An exposed β-sheet poses a mixed chemical problem for a binder. Its aromatic and aliphatic side chains offer surface to bury, but they lie among polar groups that need new partners once water is displaced. The site considered here is formed mostly by β-strands of an FxLYD domain-containing protein from Nitrosotalea, and the binder is a nanobody (VHH) of 119 residues.

Target sequence: MPTFSFSNMTCTEGVGNVLLTGQFNNNDTFYSVIFLKMLIQDKNGNDLATGYGNISDIKPHESKIFHAITRFSGSFSSCTVQVDNVIPK

Starting nanobody: QVQLQESGGGLVQAGGSLRLSCAASGIISGVEQMAWYRQTPGKQRERIAIIASNGAAAYVDSVKGRFTISRDDAKNTMYLQMNSLIPEDTAVYYCNLHGAAGRLFGFFWGRGTQVTVSS

Modelled complex:
Amino acid sequence: MPTFSFSNMTCTEGVGNVLLTGQFNNNDTFYSVIFLKMLIQDKNGNDLATGYGNISDIKPHESKIFHAITRFSGSFSSCTVQVDNVIPK
Amino acid sequence: QVQLQESGGGLVQAGGSLRLSCAASGIISGVEQMAWYRQTPGKQRERIAIIASNGAAAYVDSVKGRFTISRDDAKNTMYLQMNSLIPEDTAVYYCNLHGAAGRLFGFFWGRGTQVTVSS
């Protein structure tokens, strides 16, 4: 079982932005904050934009809905997220 | 858009302290992530401290224990308290914020403030 996992991920284009919404699953200890890094890429894997989000006060075995957002206009192929940094409770 | 203005930089002797401020032109309450970066000539900007809306903070090893990031949402200002400064801390310091709260949308940089630490 991975320490952290993401599920139910959706990227939505807005006016001049991209919003990533998903579920974060904590299979580890209590964290005061999980910092998230979002990446928009083209079909060749080139970075187009970077975004950020976070999750606060997440308990062991808890799942929370999170949002990440970036400023971007144009076409993209993928919209992904990864853990950037964590702060234990 | 949001304008960010750093202040509090300058020349300081090694072992000294400085407090940097980052004033935002808009409301920062609810901004998800604020950070301080620094840059020396010829190198990429390095994120040295990050703070979430709940006040939780993280630091790179080179500044941990010496620098403290904080935010005062009522004053729309973020701070960096820098203690026990060493010549290697000499750099231009930039504030950064990212979020989708109120009028703060996207990824914004300040103009930078020079910190110079003399031996």
């Amino acid at each position: 079982m991975p320490t952290f996992s993401f599920s139910n991920m959706t990227c939505t284009e807005g006016v001049g932005n991209v919003l990533l919404t998903g579920q974060f699953n904590n299979n580890d200890t209590f964290y005061s904050v999980i910092f998230l890094k979002m990446l928009i890429q083209d079909k060749n894997g080139n970075d187009l934009a970077t975004g950020y989000g976070n999750i606060s006060d997440i308990k062991p075995h808890e799942s929370k809905i999170f949002h990440a957002i970036t400023r971007f206009s144009g076409s993209f192929s993928s919209c992904t997220v990864q853990v950037d940094n964590v702060i234990p409770k | 858009q949001v304008q960010l203005q750093e202040s509090g930089g300058g020349l300081v002797q090694a072992g000294g302290s400085l407090r940097l401020s980052c004033a935002a032109s808009g409301i920062i309450s609810g901004v998800e992530q604020m950070a301080w970066y620094r840059q020396t000539p010829g190198k990429q900007r390095e994120r040295i401290a990050i703070i979430a809306s709940n006040g939780a903070a993280a630091y790179v090893d080179s500044v941990k224990g010496r620098f403290t990031i904080s935010r005062d949402d009522a004053k729309n200002t973020m701070y960096l308290q820098m203690n026990s400064l060493i010549p290697e801390d000499t750099a231009v310091y930039y504030c950064n914020l990212h979020g989708a709260a109120g009028r703060l949308f996207g990824f914004f940089w300040g103009r930078g403030t020079q910190v110079t630490v003399s031996s």

Numbering runs sequentially along each chain and follows no antibody scheme. Each variant is made from, and compared with, the best design so far, called the reference. Every structure, and every gain, loss or neutral result, is estimated by computation rather than measured.

## Variant 1: Gly99 to Trp

The nanobody's Gly99, in CDR3, becomes Trp. The starting design has no reliably modelled placement on the target, so none of its residues has assignable contacts. The score is essentially unchanged. The placement remains uncertain despite the added ring, and the mutation is dropped.

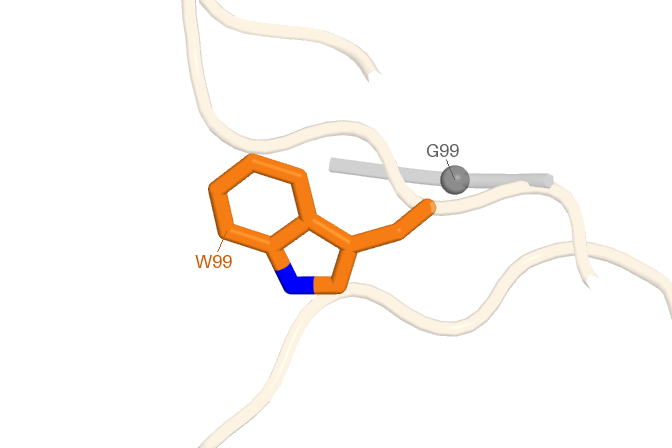
Gly99 to Trp, with the old residue gray and the new one orange; target residues, blue in these close-ups, are here too distant to be drawn. Only one of the repeated predictions is pictured each time, with dashes for its possible hydrogen bonds; the text goes by what most predictions agree on, which may be fewer bonds.

## Variant 2: Ala56 to Val

In CDR2, Ala56, whose partners are unknown, becomes the branched Val. The predicted effect is neutral. No dependable binding mode emerges, so alanine stays.

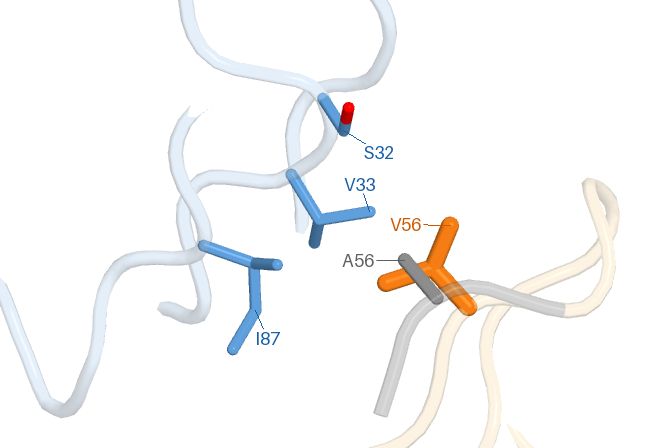
Ala56 to Val, with target Ser32, Val33 and Ile87.

## Variant 3: Phe105 to Ser

Phe105 to Ser trades a CDR3 ring with no assigned contacts for a small polar group. The variant scores about level with the reference and is set aside. Since neither has a trustworthy placement, the tie says little about the ring's value.

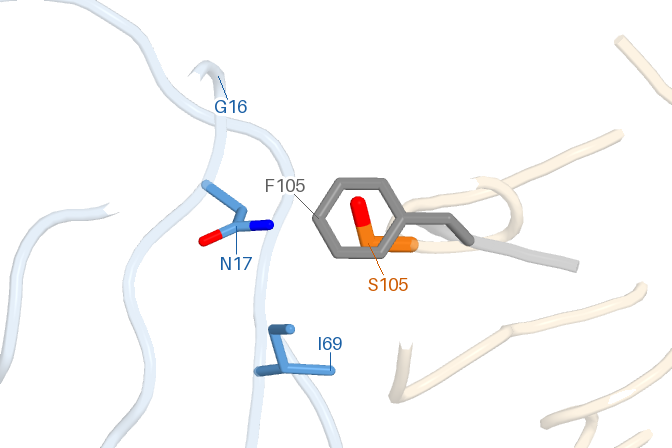
Phe105 to Ser, with target Gly16, Asn17 and Ile69.

## Variant 4: Ile50 to Thr, Phe108 to Tyr

Ile50 to Thr in CDR2 and Phe108 to Tyr in CDR3 each introduce a hydroxyl where contacts are undefined. Neither gain nor loss is predicted. The interface is still unresolved, and neither mutation is kept.

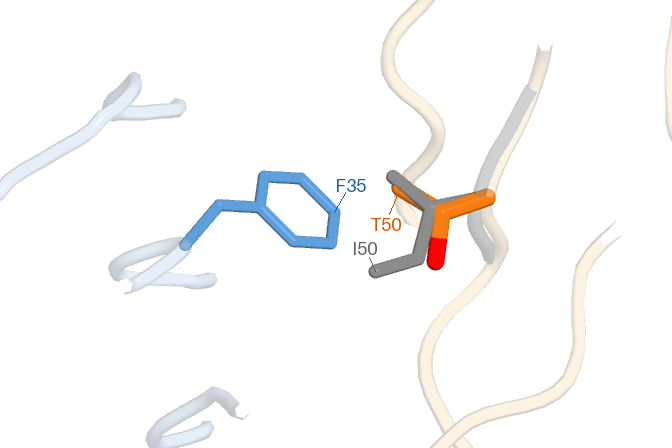
Ile50 to Thr, with target Phe35.

## Variant 5: Ile51 to Met, Gly106 to Ala

Again without known partners, Ile51 in CDR2 becomes the more flexible Met, and Gly106 in CDR3 becomes Ala. By the score, this is another tie. The nanobody's orientation stays in doubt, and the starting design remains the reference.

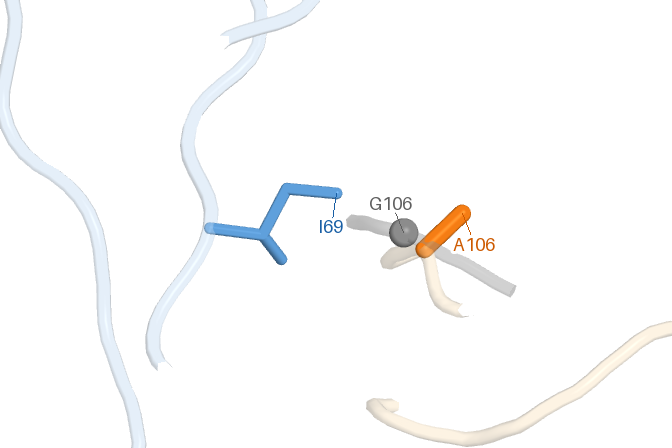
Gly106 to Ala, with target Ile69.

## Variant 6: His98 to Gln, Arg103 to Gly

Two CDR3 residues with undefined contacts change together, His98 to Gln and Arg103 to Gly. The variant is superior by the score and becomes the reference.

The complex now has a credible arrangement. Gln98 hydrogen-bonds to the backbone of target Tyr52 and rests against target Ile69, while Gly103 makes no consistent contact. An amide plausibly suits exposed strand backbone, but removing a long, charged arginine may also help, and the two effects cannot be separated.

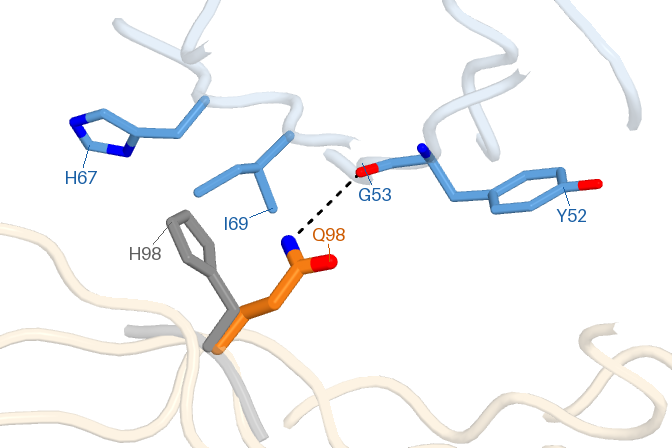
His98 to Gln, with target Tyr52, Gly53, His67 and Ile69, and the old binder overlaid on the new pose.

## Variant 7: Gly106 to Phe

Gly106 in CDR3, which has no lasting contact with the target, becomes Phe. The predicted gain is large, and the mutation is carried forward.

Phe106 only grazes target Ile69, too little to explain the result. Elsewhere, however, binder Gln33 gains a hydrogen bond to the backbone of target Tyr52 and contact with target Gly53, and binder Ala58 meets target Asn85. Replacing a flexible glycine with a bulky ring may shape CDR3 so that the other loops seat better. Alanine made no difference here earlier, though it is smaller and was tried in a different background.

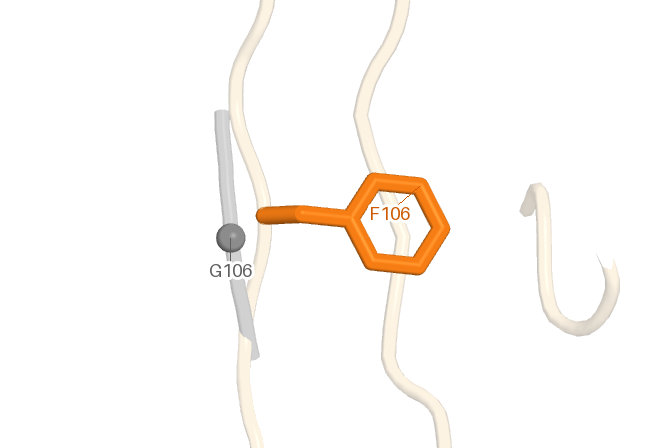
Gly106 to Phe, with no target residue near enough to be drawn.

## Variant 8: Gln33 to Phe

Gln33 in CDR1 becomes Phe. The glutamine lies against target Gly53 and hydrogen-bonds to target Asn54 and the backbone of target Tyr52. The result is a predicted loss, so the reference stands.

The ring contacts target Val33, Asn54, Ile55 and Ser56, and the nanobody shifts. Its Tyr37 reaches target Tyr52, and its Gln44 reaches target Ala49 and the Thr50 backbone. Meanwhile, binder Glu32 loses its hydrogen bonds to target Asn54 and His67, and binder Arg47 loses its salt bridge to target Asp84. The new contacts apparently fail to repay the lost polar ones.

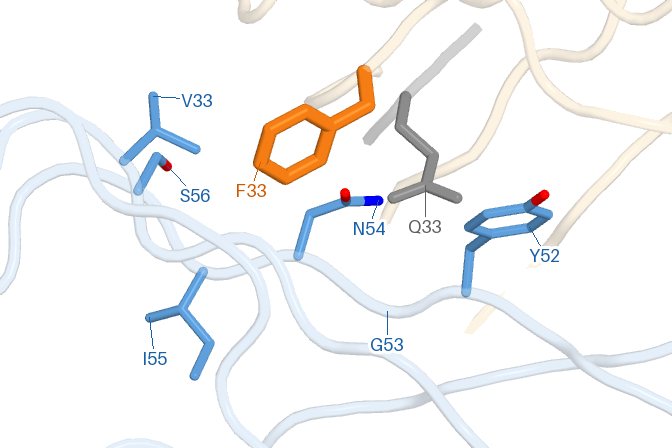
Gln33 to Phe, with target Val33, Tyr52, Gly53, Asn54, Ile55 and Ser56.

## Variant 9: Asn54 to Tyr, Phe106 to Leu

The nanobody's own Asn54, in CDR2, becomes Tyr, and Phe106 becomes Leu. This asparagine hydrogen-bonds to the backbone and side chain of target Ser32 and to target Asp57, whereas Phe106 just brushes target Ile69. The variant is far inferior by the score and is discarded.

It can no longer be placed reliably. Tyrosine probably cannot reproduce the compact amide's bonds, although Leu106 may share the blame.

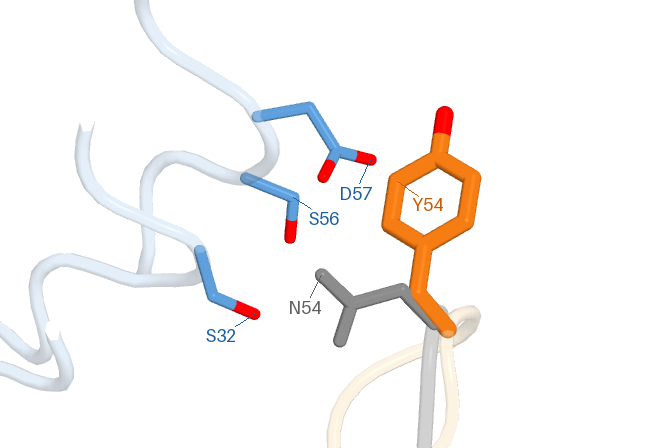
Binder Asn54 to Tyr, with target Ser32, Ser56 and Asp57.

## Variant 10: Ile50 to Val, Asn54 to Ala

Ile50 to Val shortens a side chain lying on target Phe35, and Asn54 to Ala removes the amide bonded to target Ser32 and Asp57. A large predicted loss follows, leaving the reference unchanged.

Val50 still reaches Phe35, but Ala54 has no stable partner. Binder Tyr37 picks up target Tyr52, while Gln33 loses its bond to that residue's backbone and binder Ala58 leaves target Asn85. The missing amide is the likelier cause, though it is not tested alone.

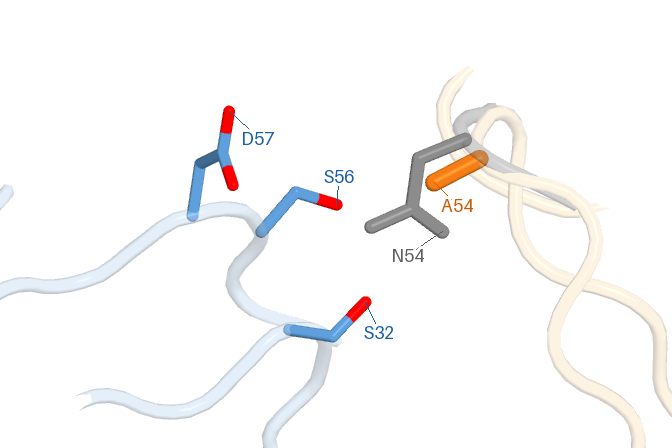
Binder Asn54 to Ala, with target Ser32, Ser56 and Asp57.

## Variant 11: Asn54 to Gln, Phe106 to Leu

Asn54 to Gln lengthens the partner of target Ser32 and Asp57 by one methylene, and Phe106 to Leu again replaces the ring near target Ile69. The score rates this pair far inferior, and it is not kept.

No convincing placement survives. The amide may need an exact reach, but Leu106, shared with variant 9, could instead account for both results.

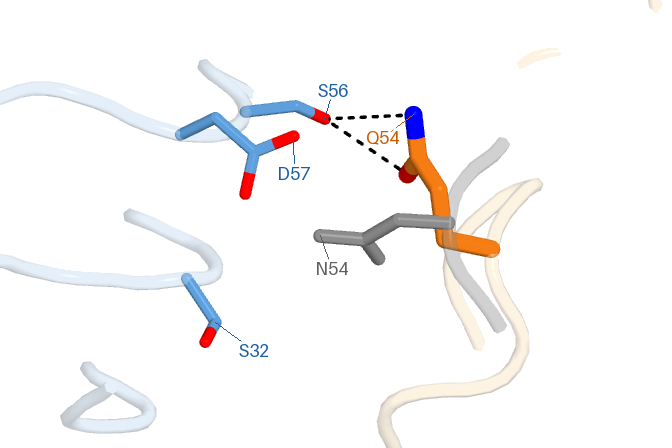
Binder Asn54 to Gln, with target Ser32, Ser56 and Asp57.

## Variant 12: Ala57 to His, Ala100 to His

Ala57 in CDR2 and Ala100 in CDR3 both become His. The first alanine lightly touches target Phe35 and Ile87, and the second skims target His67. The predicted loss is large, so both alanines stay.

His57 remains marginal, while His100 settles against target His67 and binder Tyr37 against target Tyr52. In CDR1, however, Glu32 loses its backbone bond to target Asn54, and Gln33 loses its bond to target Tyr52 and its contact with Gly53. Bulk at either mutated position may lever CDR1 off this strand.

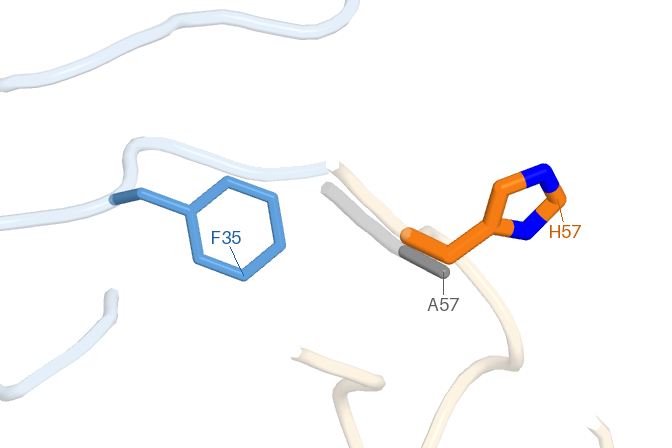
Ala57 to His, with target Phe35.

## Variant 13: Ala57 to Ile

Ala57, at the fringe of target Phe35 and Ile87, now changes alone to Ile. This variant is far inferior by the score and is dropped.

Ile57 makes only glancing contact with Ile87. Binder Tyr37 again gains target Tyr52, but Gln33 loses its bond there, and binder Ala52 and Ala58 part from target Phe35 and Asn85, respectively. As histidine may have done, the larger side chain seems to disturb the fit of its neighbours.

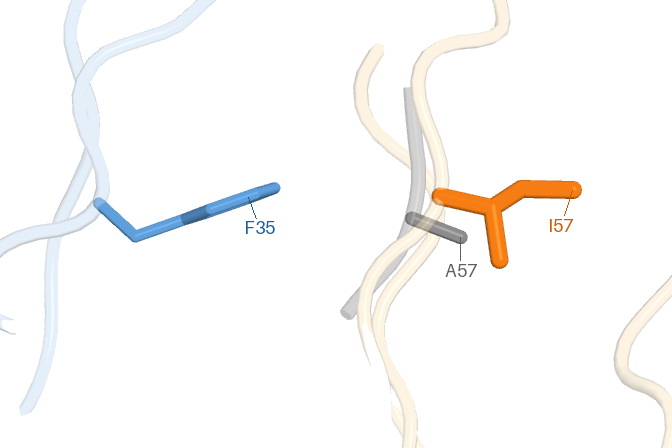
Ala57 to Ile, with target Phe35.

## Variant 14: Ala52 to Phe

Ala52 in CDR2, which sits against target Phe35, becomes Phe. The mutation brings a large predicted loss and is rejected. The binding mode becomes uncertain, suggesting that a space suited to a methyl group cannot take a ring.

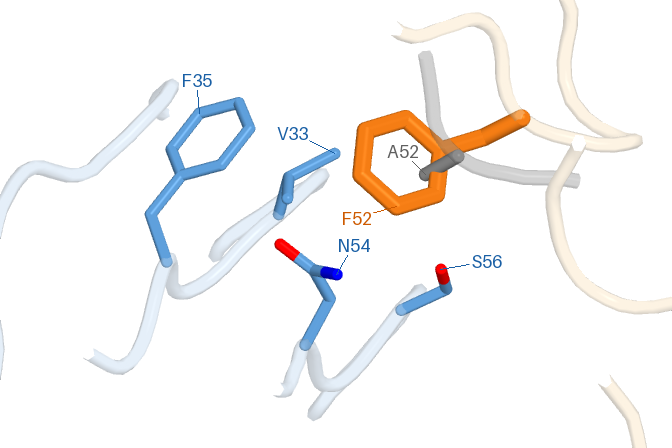
Ala52 to Phe, with target Val33, Phe35, Asn54 and Ser56.

## Variant 15: Glu32 to Asp

Glu32 to Asp shortens a CDR1 residue that hydrogen-bonds to target His67 and, through its own backbone, to target Asn54. This is a predicted gain, and the variant becomes the reference.

Asp32 keeps both interactions, while binder Gln33 and Ile50 now press against target Tyr52. The shorter acid may let the surfaces draw closer without sacrificing polar contacts.

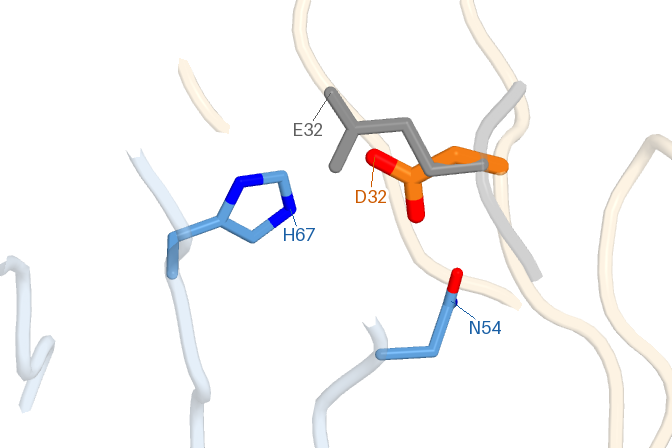
Glu32 to Asp, with target Asn54 and His67.

## Variant 16: Gln33 to Met, Gln98 to Thr

Gln33 to Met and Gln98 to Thr replace amides that both bond to the backbone of target Tyr52. Gln33 also bonds to the backbone and side chain of target Asn54 and lies against Tyr52 and Gly53. By the score the variant is far inferior, and both glutamines are retained.

The model finds no dependable interface. Methionine's side chain cannot donate a hydrogen bond and threonine may be too short, but their separate costs are unknown.

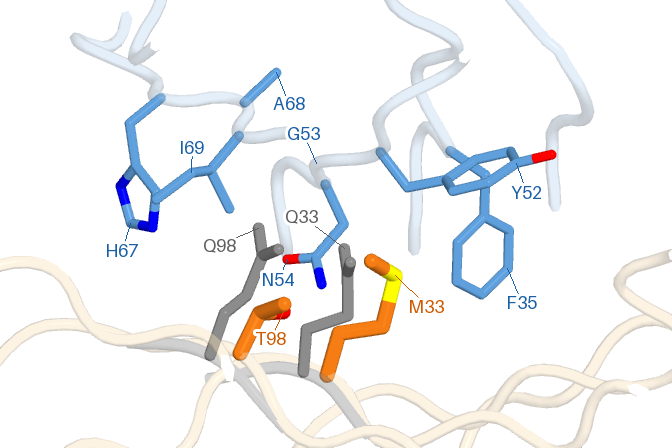
Gln33 to Met and Gln98 to Thr, with target Phe35, Tyr52, Gly53, Asn54, His67, Ala68 and Ile69.

## The resulting design

The best design overall is variant 15, which carries Glu32 to Asp, His98 to Gln, Arg103 to Gly and Gly106 to Phe. It is far superior to the start by the score, and its interface is predicted with confidence.

Final sequence: QVQLQESGGGLVQAGGSLRLSCAASGIISGVDQMAWYRQTPGKQRERIAIIASNGAAAYVDSVKGRFTISRDDAKNTMYLQMNSLIPEDTAVYYCNLQGAAGGLFFFFWGRGTQVTVSS

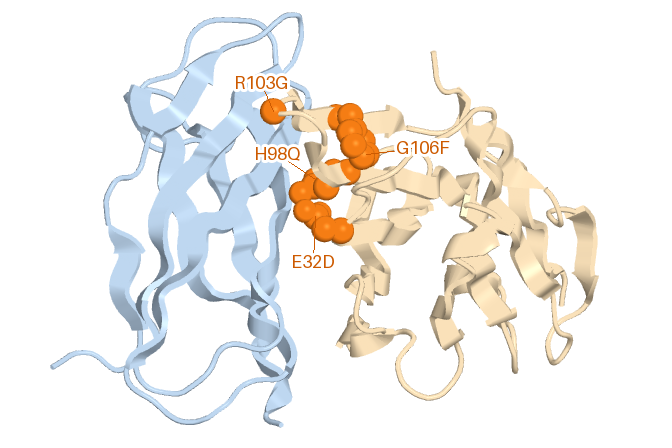
The final complex, with the target pale blue, the binder pale orange and side chains that differ from the start as orange spheres.

Against this target, the predictions favor polar side chains that satisfy exposed strand backbone and nearby polar groups. Binder Gln33 and Gln98 engage the target strand from Tyr52 to Asn54, the short acid Asp32 pairs with target His67, and binder Asn54 links target Ser32 and Asp57. Framework Arg47 adds a salt bridge to target Asp84.

Close packing surrounds these bonds. Binder Ile50, Ala52 and Ala58 cover target Phe35, binder Tyr37, Arg47 and Ile50 meet target Tyr52, and binder Ala56 rests on target Val33. In CDR3, Phe105 lies on target Leu19, Thr21 and His67, and Phe107 on target Ile69, Thr70 and Arg71. Phenylalanine is also favored at binder position 106, probably for an indirect reason.

The predictions disfavor bulk at binder positions 52 and 57, and every variant that replaces an amide at 33, 54 or 98 fares worse, although only position 33 is tested alone. They favor added packing when the existing hydrogen bonds survive it.